A phenylalanine set in a loop between an alanine and an isoleucine was the most distinctive residue of the site examined here, on an SMI1/KNR4 family protein from Pseudomonas. The binder was a helical miniprotein of 68 residues. All structures and binding effects below came from a model, and none was an experimental observation.

Target sequence, possibly one domain of the protein: MTPEQFLAKVAFVKQRQPAWFMAQDPDCATLQAVHEAEQSLGVKLPAPYVLFATRLNAGYFAFINLFSVAPDSDWNIVARNAEFDLPDDIVAFSDDGTGGYHAFRIDNGCCLEQVVYHDTDTGETLDTGQGFFDFVIEHAFQPEYFGLQLP

Starting binder: RRRRRRRRRSARGSPRERRLIPILDILDEFREVLREMLASGSMDAAKIEERMEDVDRLMEEIEEELGQ

The two are predicted to dock like this:
């Protein structure tokens, strides 16, 4: 899906379900914060995530938690990736609260936009078959479960 | 310091339980954030209470679906 399609879907849900967005970080992050996070992580973050981080508010994003590049965020992506011994070939961007992490796989110093799921209990990493935008729409908003007709 | 959302839970459960239980955990976090905002007086209390009612209603619906 395009950036414009993604942002339109988010705006539609925010209008219908404002309570789902009450626990977000107060501001979106700057492009400078993105560059500093990439420096600290030693990888380039995927363009869809960078658009999210700079145009939308991270933290509790409806029914998922999405990490921020902002250094003062409780959900800072650099700090969260240093918290656990995750495989060195992924960068986690979401913590599901059960010991599982959604992440980007690293290829030659660049994060791929394909979303993987790492289970810290089993040590397994599984491909979800989704890119970042499709992942966020499905998992944050649960449109099938809530009967949402997204534009 | 303790993490707000650090919780291990069993990998067992039906596909429905695995989908819906994490949503309940997130809704519980929304309630706690809204309670803190209400106590601090940082926002319009009537709007905060309305959002808490919406969260409570959704949690009850999901709990009924799970048989809890």
């Amino acid at each position: 899906m395009t950036p414009e399609q993604f942002l339109a879907k988010v705006a539609f849900v925010k209008q219908r379900q404002p309570a789902w967005f009450m626990a977000q970080d107060p501001d979106c992050a700057t492009l400078q914060a993105v560059h500093e996070a990439e420096q600290s992580l030693g990888v380039k973050l995927p363009a869809p995530y960078v658009l999210f981080a700079t145009r939308l508010n991270a933290g509790y994003f409806a029914f998922i938690n999405l990490f921020s590049v902002a250094p003062d965020s409780d959900w800072n992506i650099v700090a969260r990736n240093a918290e656990f011994d995750l495989p060195d070939d992924i960068v986690a961007f979401s913590d599901d609260g059960t010991g599982g992490y959604h992440a980007f796989r690293i290829d030659n110093g660049c994060c791929l936009e394909q979303v993987v799921y790492h289970d810290t209990d089993t040590g397994e990493t599984l491909d979800t078959g989704q890119g970042f935008f499709d992942f966020v729409i499905e998992h944050a908003f649960q449109p099938e479960y809530f009967g949402l007709q997204l534009p | 310091r303790r993490r707000r959302r650090r919780r291990r839970r069993s990998a067992r459960g039906s596909p429905r339980e695995r989908r819906l239980i994490p949503i309940l955990d997130i809704l519980d976090e929304f309630r706690e954030v809204l309670r803190e905002m209400l106590a601090s007086g940082s926002m319009d209390a009537a709007k905060i209470e309305e959002r808490m009612e919406d969260v409570d209603r959704l949690m009850e619906e999901i709990e009924e679906e799970l048989g809890q």

The starting design could not be placed on the target with confidence. Each trial mutated the parent, meaning the best design up to that point, and was judged against it. Mutations always refer to the binder.

Trial 1, R6E/F30D, was predicted to diminish binding. It reversed a charge in the arginine-rich first helix and replaced an aromatic ring in the second with a small acid. Aspartate is costly to bury and a weak helix former, but neither design had a reliable pose, so no lost contact could be blamed.

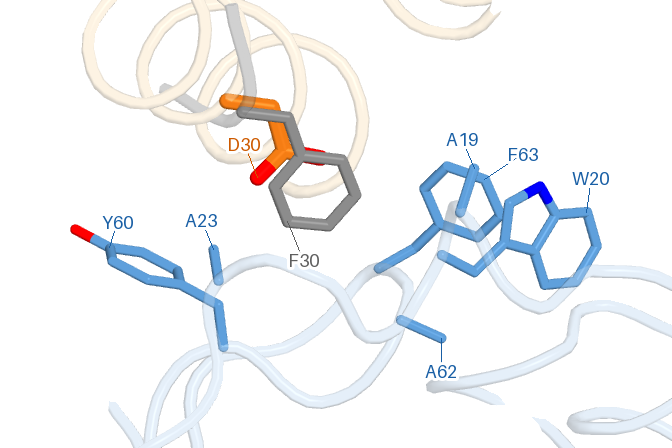
F30D is shown near target A19, W20, A23, Y60, A62 and F63, with the old side chain gray, the new one orange and the target's residues blue. Throughout, dashed lines are the polar contacts of just the one model drawn; the text counts only contacts that most of the models share.

In trial 2, R8Y/I23L gave a poorer predicted binder. The first helix traded a charge for an aromatic ring, while position 23 in the second stayed hydrophobic but changed its branching. The placement remained uncertain, and the two effects could not be separated.

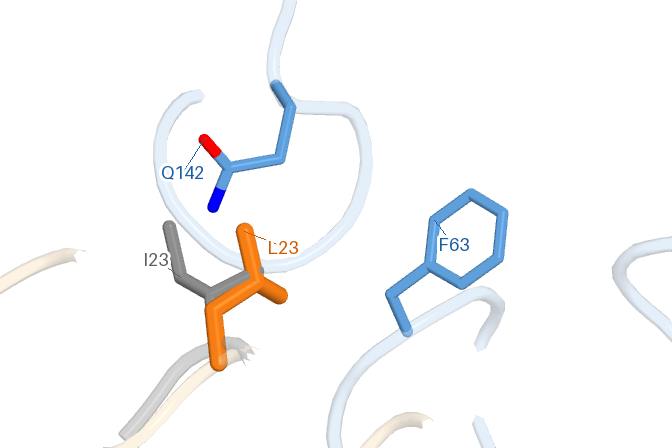
I23L is shown with target F63 and Q142, the old binder laid onto the new pose.

I26H, in trial 3, was inferior by the score. A polar imidazole replaced an aliphatic side chain in the second helix. Histidine generally needs a well-placed partner to repay burial, though without a trustworthy pose the cause here stayed unknown.

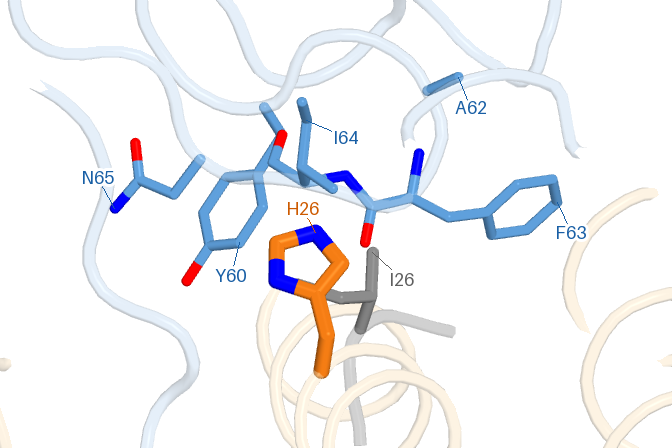
I26H is shown with target Y60, A62, F63, I64 and N65.

With R4Y/I26L in trial 4, the modelled interface deteriorated. Tyrosine removed a charge near the N-terminus, and leucine kept position 26 nonpolar with a different shape. There were again no dependable contacts to interpret.

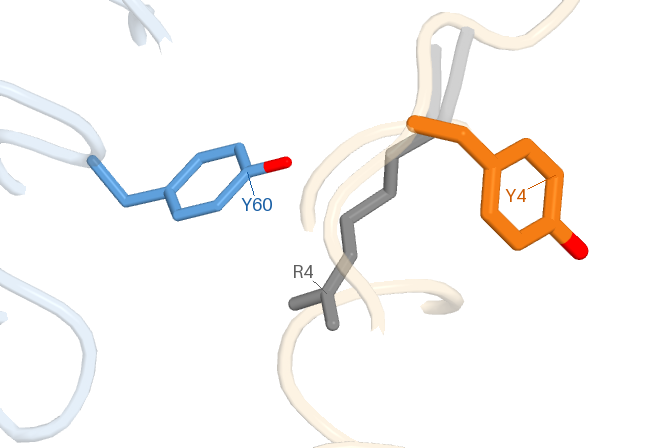
R4Y is shown with target Y60.

Trial 5, I62V, left predicted binding about the same. Removing one carbon from this side chain in the third helix did not settle the pose, and the parent was retained.

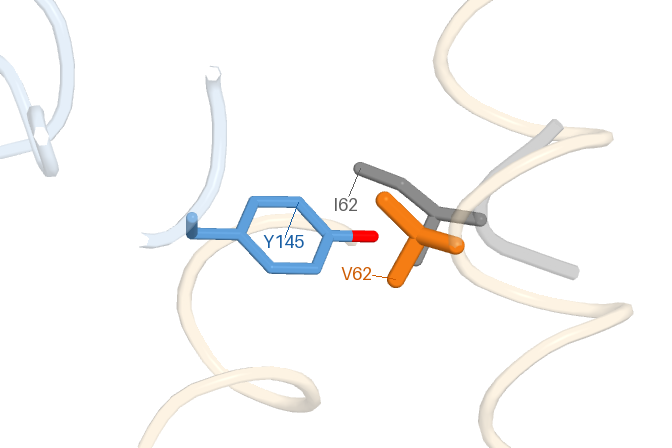
I62V is shown with target Y145.

R9I/L58N was predicted to diminish binding in trial 6. The first helix gained a hydrophobic residue, and the third lost one to a small amide. Asparagine may have weakened that helix or its nonpolar face, but the unresolved pose offered no way to check.

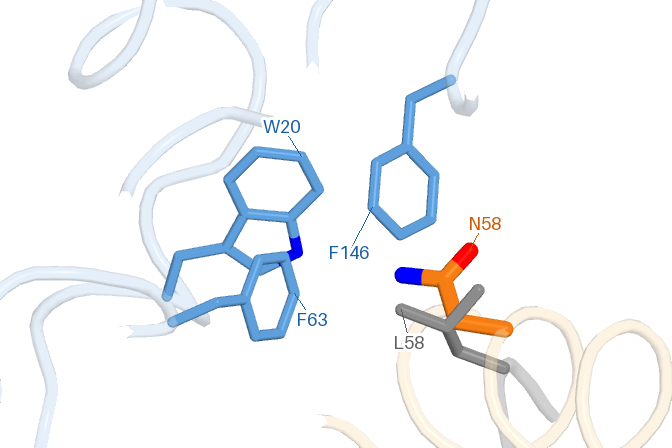
L58N is shown with target W20, F63 and F146.

In trial 7, F30W was essentially level with the parent by the score. A larger ring in the second helix neither resolved the placement nor carried a clear penalty. The starting design remained the parent.

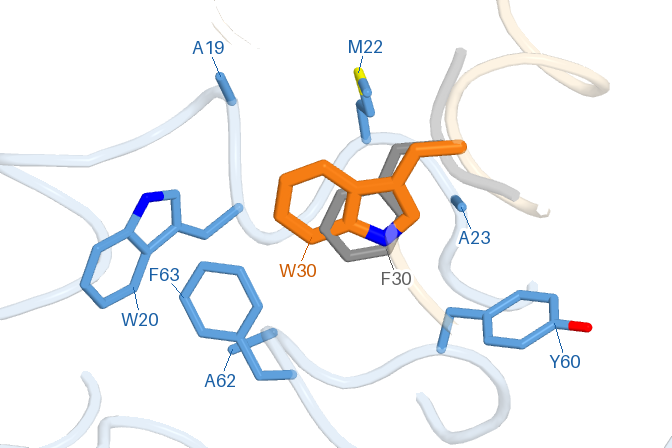
F30W is shown with target A19, W20, M22, A23, Y60, A62 and F63.

Trial 8 introduced S10L/R19Q, and the modelled interface improved. A credible pose appeared, in which L10 of the binder's first helix rested against target T98 and Q19 of its second helix formed a hydrogen bond with target Q142. Leucine offered more nonpolar surface than serine, while glutamine could both donate and accept hydrogen bonds, suiting a partner amide. Either mutation might have been responsible, and both were carried forward.

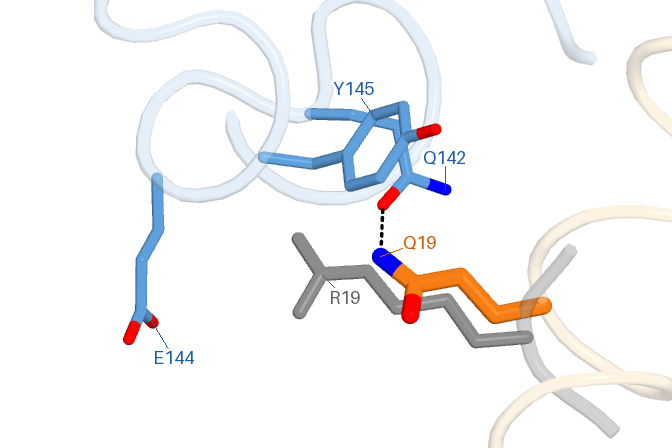
R19Q is shown with target Q142, E144 and Y145.

V33A, in trial 9, made a better predicted binder. In the second helix, alanine lay against target M22 and A23 just as valine had. Elsewhere, binder F30 lost its contact with target A19, and binder E65 stopped packing against target Y145, so the contacts did not explain the gain. A smaller side chain may have fitted this spot more comfortably, or alanine may have steadied the helix. A33 was kept.

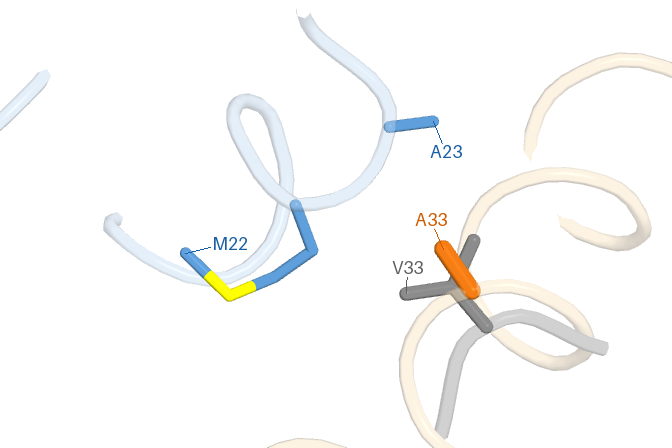
V33A is shown with target M22 and A23.

In trial 10, R4Q/R6P was inferior by the score. Binder R4 had only grazed target D95 and G97, and glutamine made no lasting contact. Position 6 had none before or after. Nearby, binder R9 came to rest on target T98, and binder R7 gained a salt bridge to target D95 but also approached the like charge of target R80. That repulsion, or proline's disruption of the first helix, could have outweighed the gains. The parent stood.

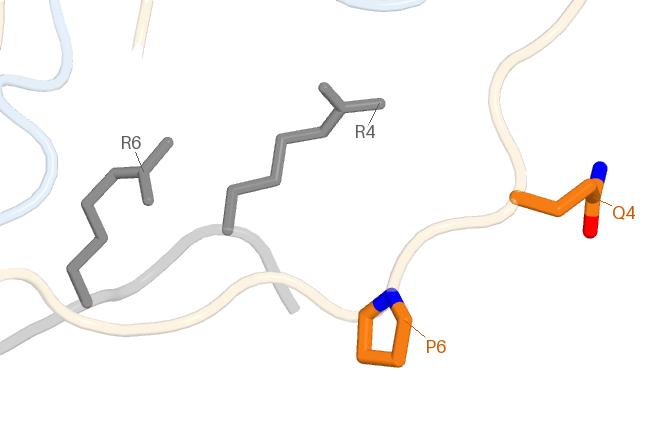
R4Q/R6P is shown with the old binder laid onto the new pose, and no target residue lies close enough to be drawn.

Trial 11, E65D, was predicted to boost binding. Both acids, near the end of the third helix, formed a hydrogen bond with target Y145, and binder F30 regained its contact with target A19. Aspartate holds the same carboxylate on a shorter, less flexible arm, which may have let the helices sit more favorably. D65 joined the parent.

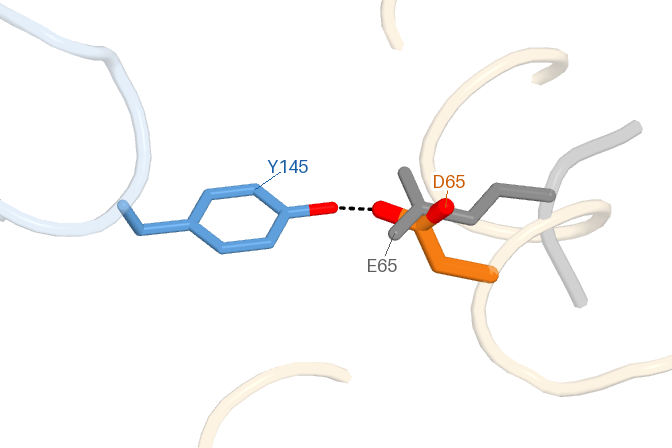
E65D is shown with target Y145.

R51L, in trial 12, gave a much poorer predicted binder. Arginine in the third helix had lain against target P18, and with leucine the complex no longer had a reliable pose. Leucine is ordinarily a reasonable partner for a proline ring, so that contact alone did not explain so large a drop. R51 stayed in the parent.

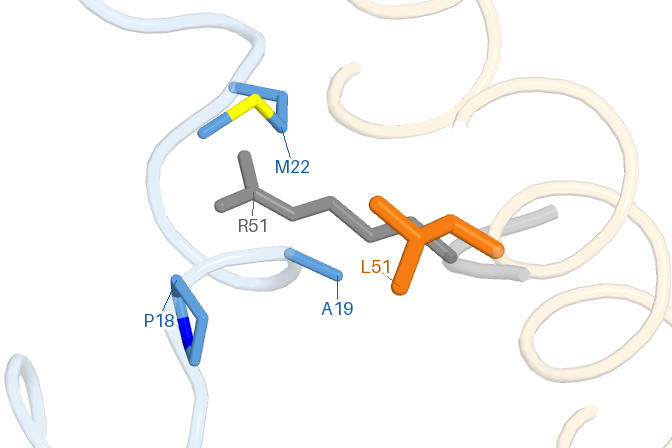
R51L is shown with target P18, A19 and M22, the variant laid onto the earlier design's pose.

Trial 13 combined I26H/E29I and was superior by the score. In the second helix, H26 preserved the isoleucine's packing against target Y60, F63 and I64 and added a hydrogen bond to the backbone of target A62. I29 lay against target Y60 as glutamate had, now with a wholly nonpolar side chain suited to an aromatic ring. Farther away, binder L10 gained packing and a backbone hydrogen bond with target G97, and binder R12 formed a hydrogen bond with target T98.

I26H alone had scored below the starting design in trial 3. Its usefulness may have depended on I29 or on an established pose that offered it a backbone partner, or I29 may have supplied the gain. Both mutations were adopted.

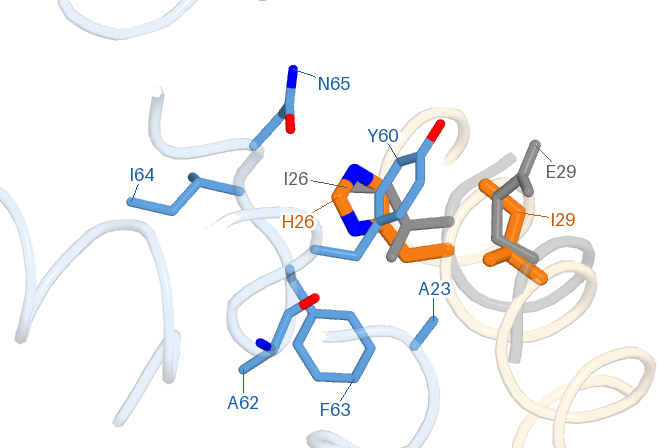
I26H/E29I is shown with target A23, Y60, A62, F63, I64 and N65.

With D65N in trial 14, the modelled interface deteriorated sharply. Aspartate had been hydrogen-bonded to target Y145, whereas the asparagine variant could not be placed with confidence. The two side chains are nearly the same size, which suggested that the charge mattered, perhaps because a carboxylate is the stronger hydrogen-bond acceptor. D65 was retained.

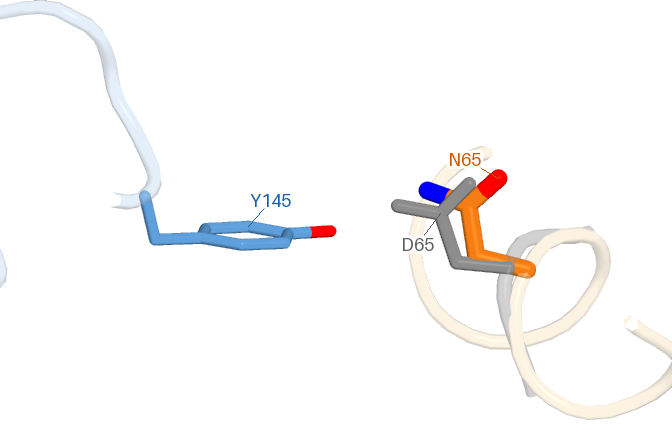
D65N is shown with target Y145, the variant laid onto the earlier design's pose.

L10K/Q19A, in trial 15, was predicted to diminish binding greatly. K10 kept neither the packing nor the backbone hydrogen bond that leucine had made with target G97, and alanine at binder position 19 could not reproduce the hydrogen bond to target Q142. The pose shifted. Binder R9 and R12 lost their hydrogen bonds to the backbone of target T98, R9 also lost its salt bridge to target D121, and binder R3 moved close to the positive charge of target R80. The result suggested that at least one of the residues introduced in trial 8 helped hold the pose, without showing which. The variant was dropped.

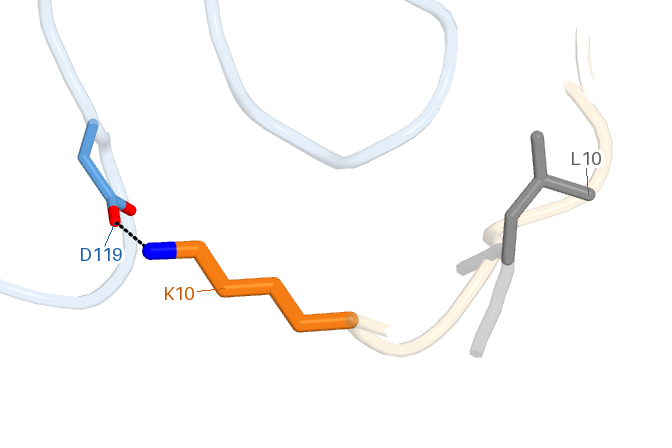
L10K is shown with target D119, the old binder laid onto the new pose.

In trial 16, D65E was far inferior by the score. The aspartate's hydrogen bond to target Y145 gave way to a complex with no dependable placement. Glutamate had made that bond in an earlier parent, so it was not inherently unable to do so. Both comparisons favored aspartate, and the larger penalty here may have meant that the parent carrying H26 and I29 was less tolerant of the extra length. The parent was unchanged.

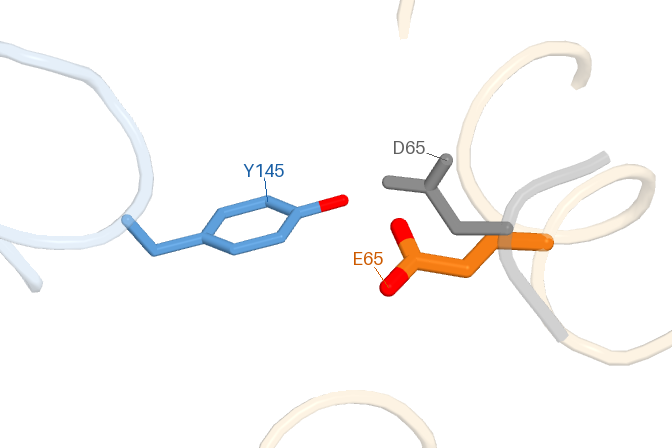
D65E is shown with target Y145, the variant laid onto the earlier design's pose.

Trial 17, M37R/R51L, produced a better predicted binder. R37 in the second helix kept the methionine's packing against target M22 and added a hydrogen bond to that residue's backbone, a combination suited to arginine's long stem and polar tip. L51 lay against target P18 as arginine had, and binder M43, in the connecting loop, gained contact with target M22. The gain came even though binder R9 lost its contacts with target T98 and D121.

R51L alone had been strongly unfavorable in trial 12. The new arginine may have compensated for the one removed, but the parent had also acquired I26H/E29I in between, so M37R could not be given sole credit. Both mutations were kept.

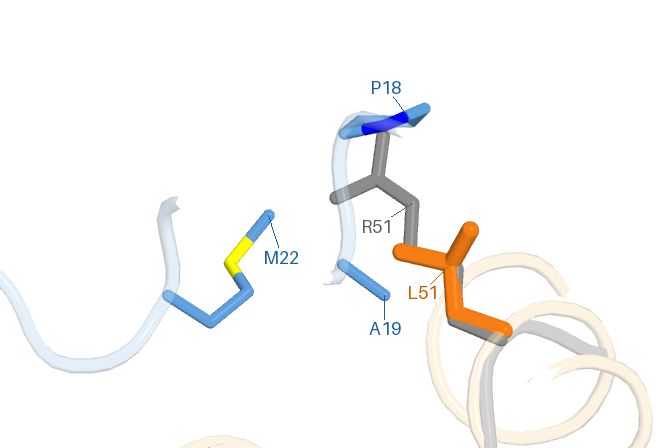
R51L is shown with target P18, A19 and M22.

The design from trial 17 was the best overall. It carried S10L/R19Q/I26H/E29I/V33A/M37R/R51L/E65D, had a confidently modelled interface and was a far better predicted binder than the start.

Final binder: RRRRRRRRRLARGSPRERQLIPILDHLDIFREALRERLASGSMDAAKIEELMEDVDRLMEEIEEDLGQ

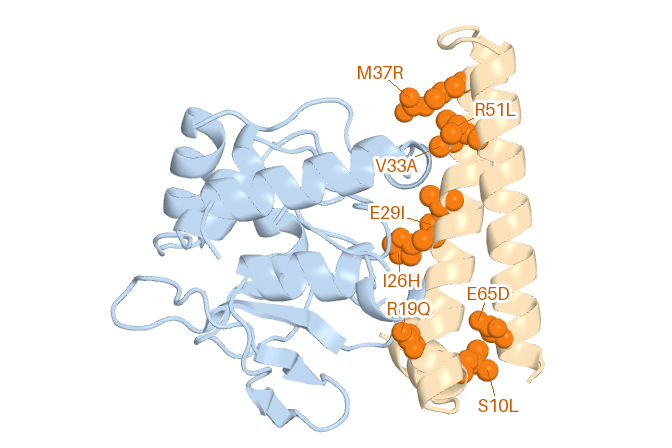
The whole final complex is shown with the target pale blue, the binder pale orange and the side chains that differ from the start as orange spheres.

For this target, the predictions favored a broad nonpolar face built from the binder's second and third helices. Binder I23, H26, L27 and F30 gathered around target F63, with F30 also reaching A19, W20, A23 and A62, and binder I29 covered target Y60. Binder L20, L58 and I62 extended the face across target W20, Y145 and F146. Much of this packing was supported by the final model alone, since substitutions at positions 23, 30, 58 and 62 were tried only before a pose had emerged. Beside target M22 and A23, alanine was preferred to valine at binder position 33, with binder L34 and M43 adding to the cover of M22.

Around that face, the predictions favored well-placed polar groups: binder Q19 toward target Q142, H26 and R37 toward the backbones of target A62 and M22, and R8 and R12 in salt bridges with target D121 and D119. The clearest requirement was a short acid at binder position 65, facing target Y145. The changes to avoid were an amide or a longer acid there, the joint loss of L10 and Q19, and possibly proline in the first helix or arginines brought near target R80. H26 and L51 were favored only in the company of I29 and R37 respectively, so each pair was best kept together.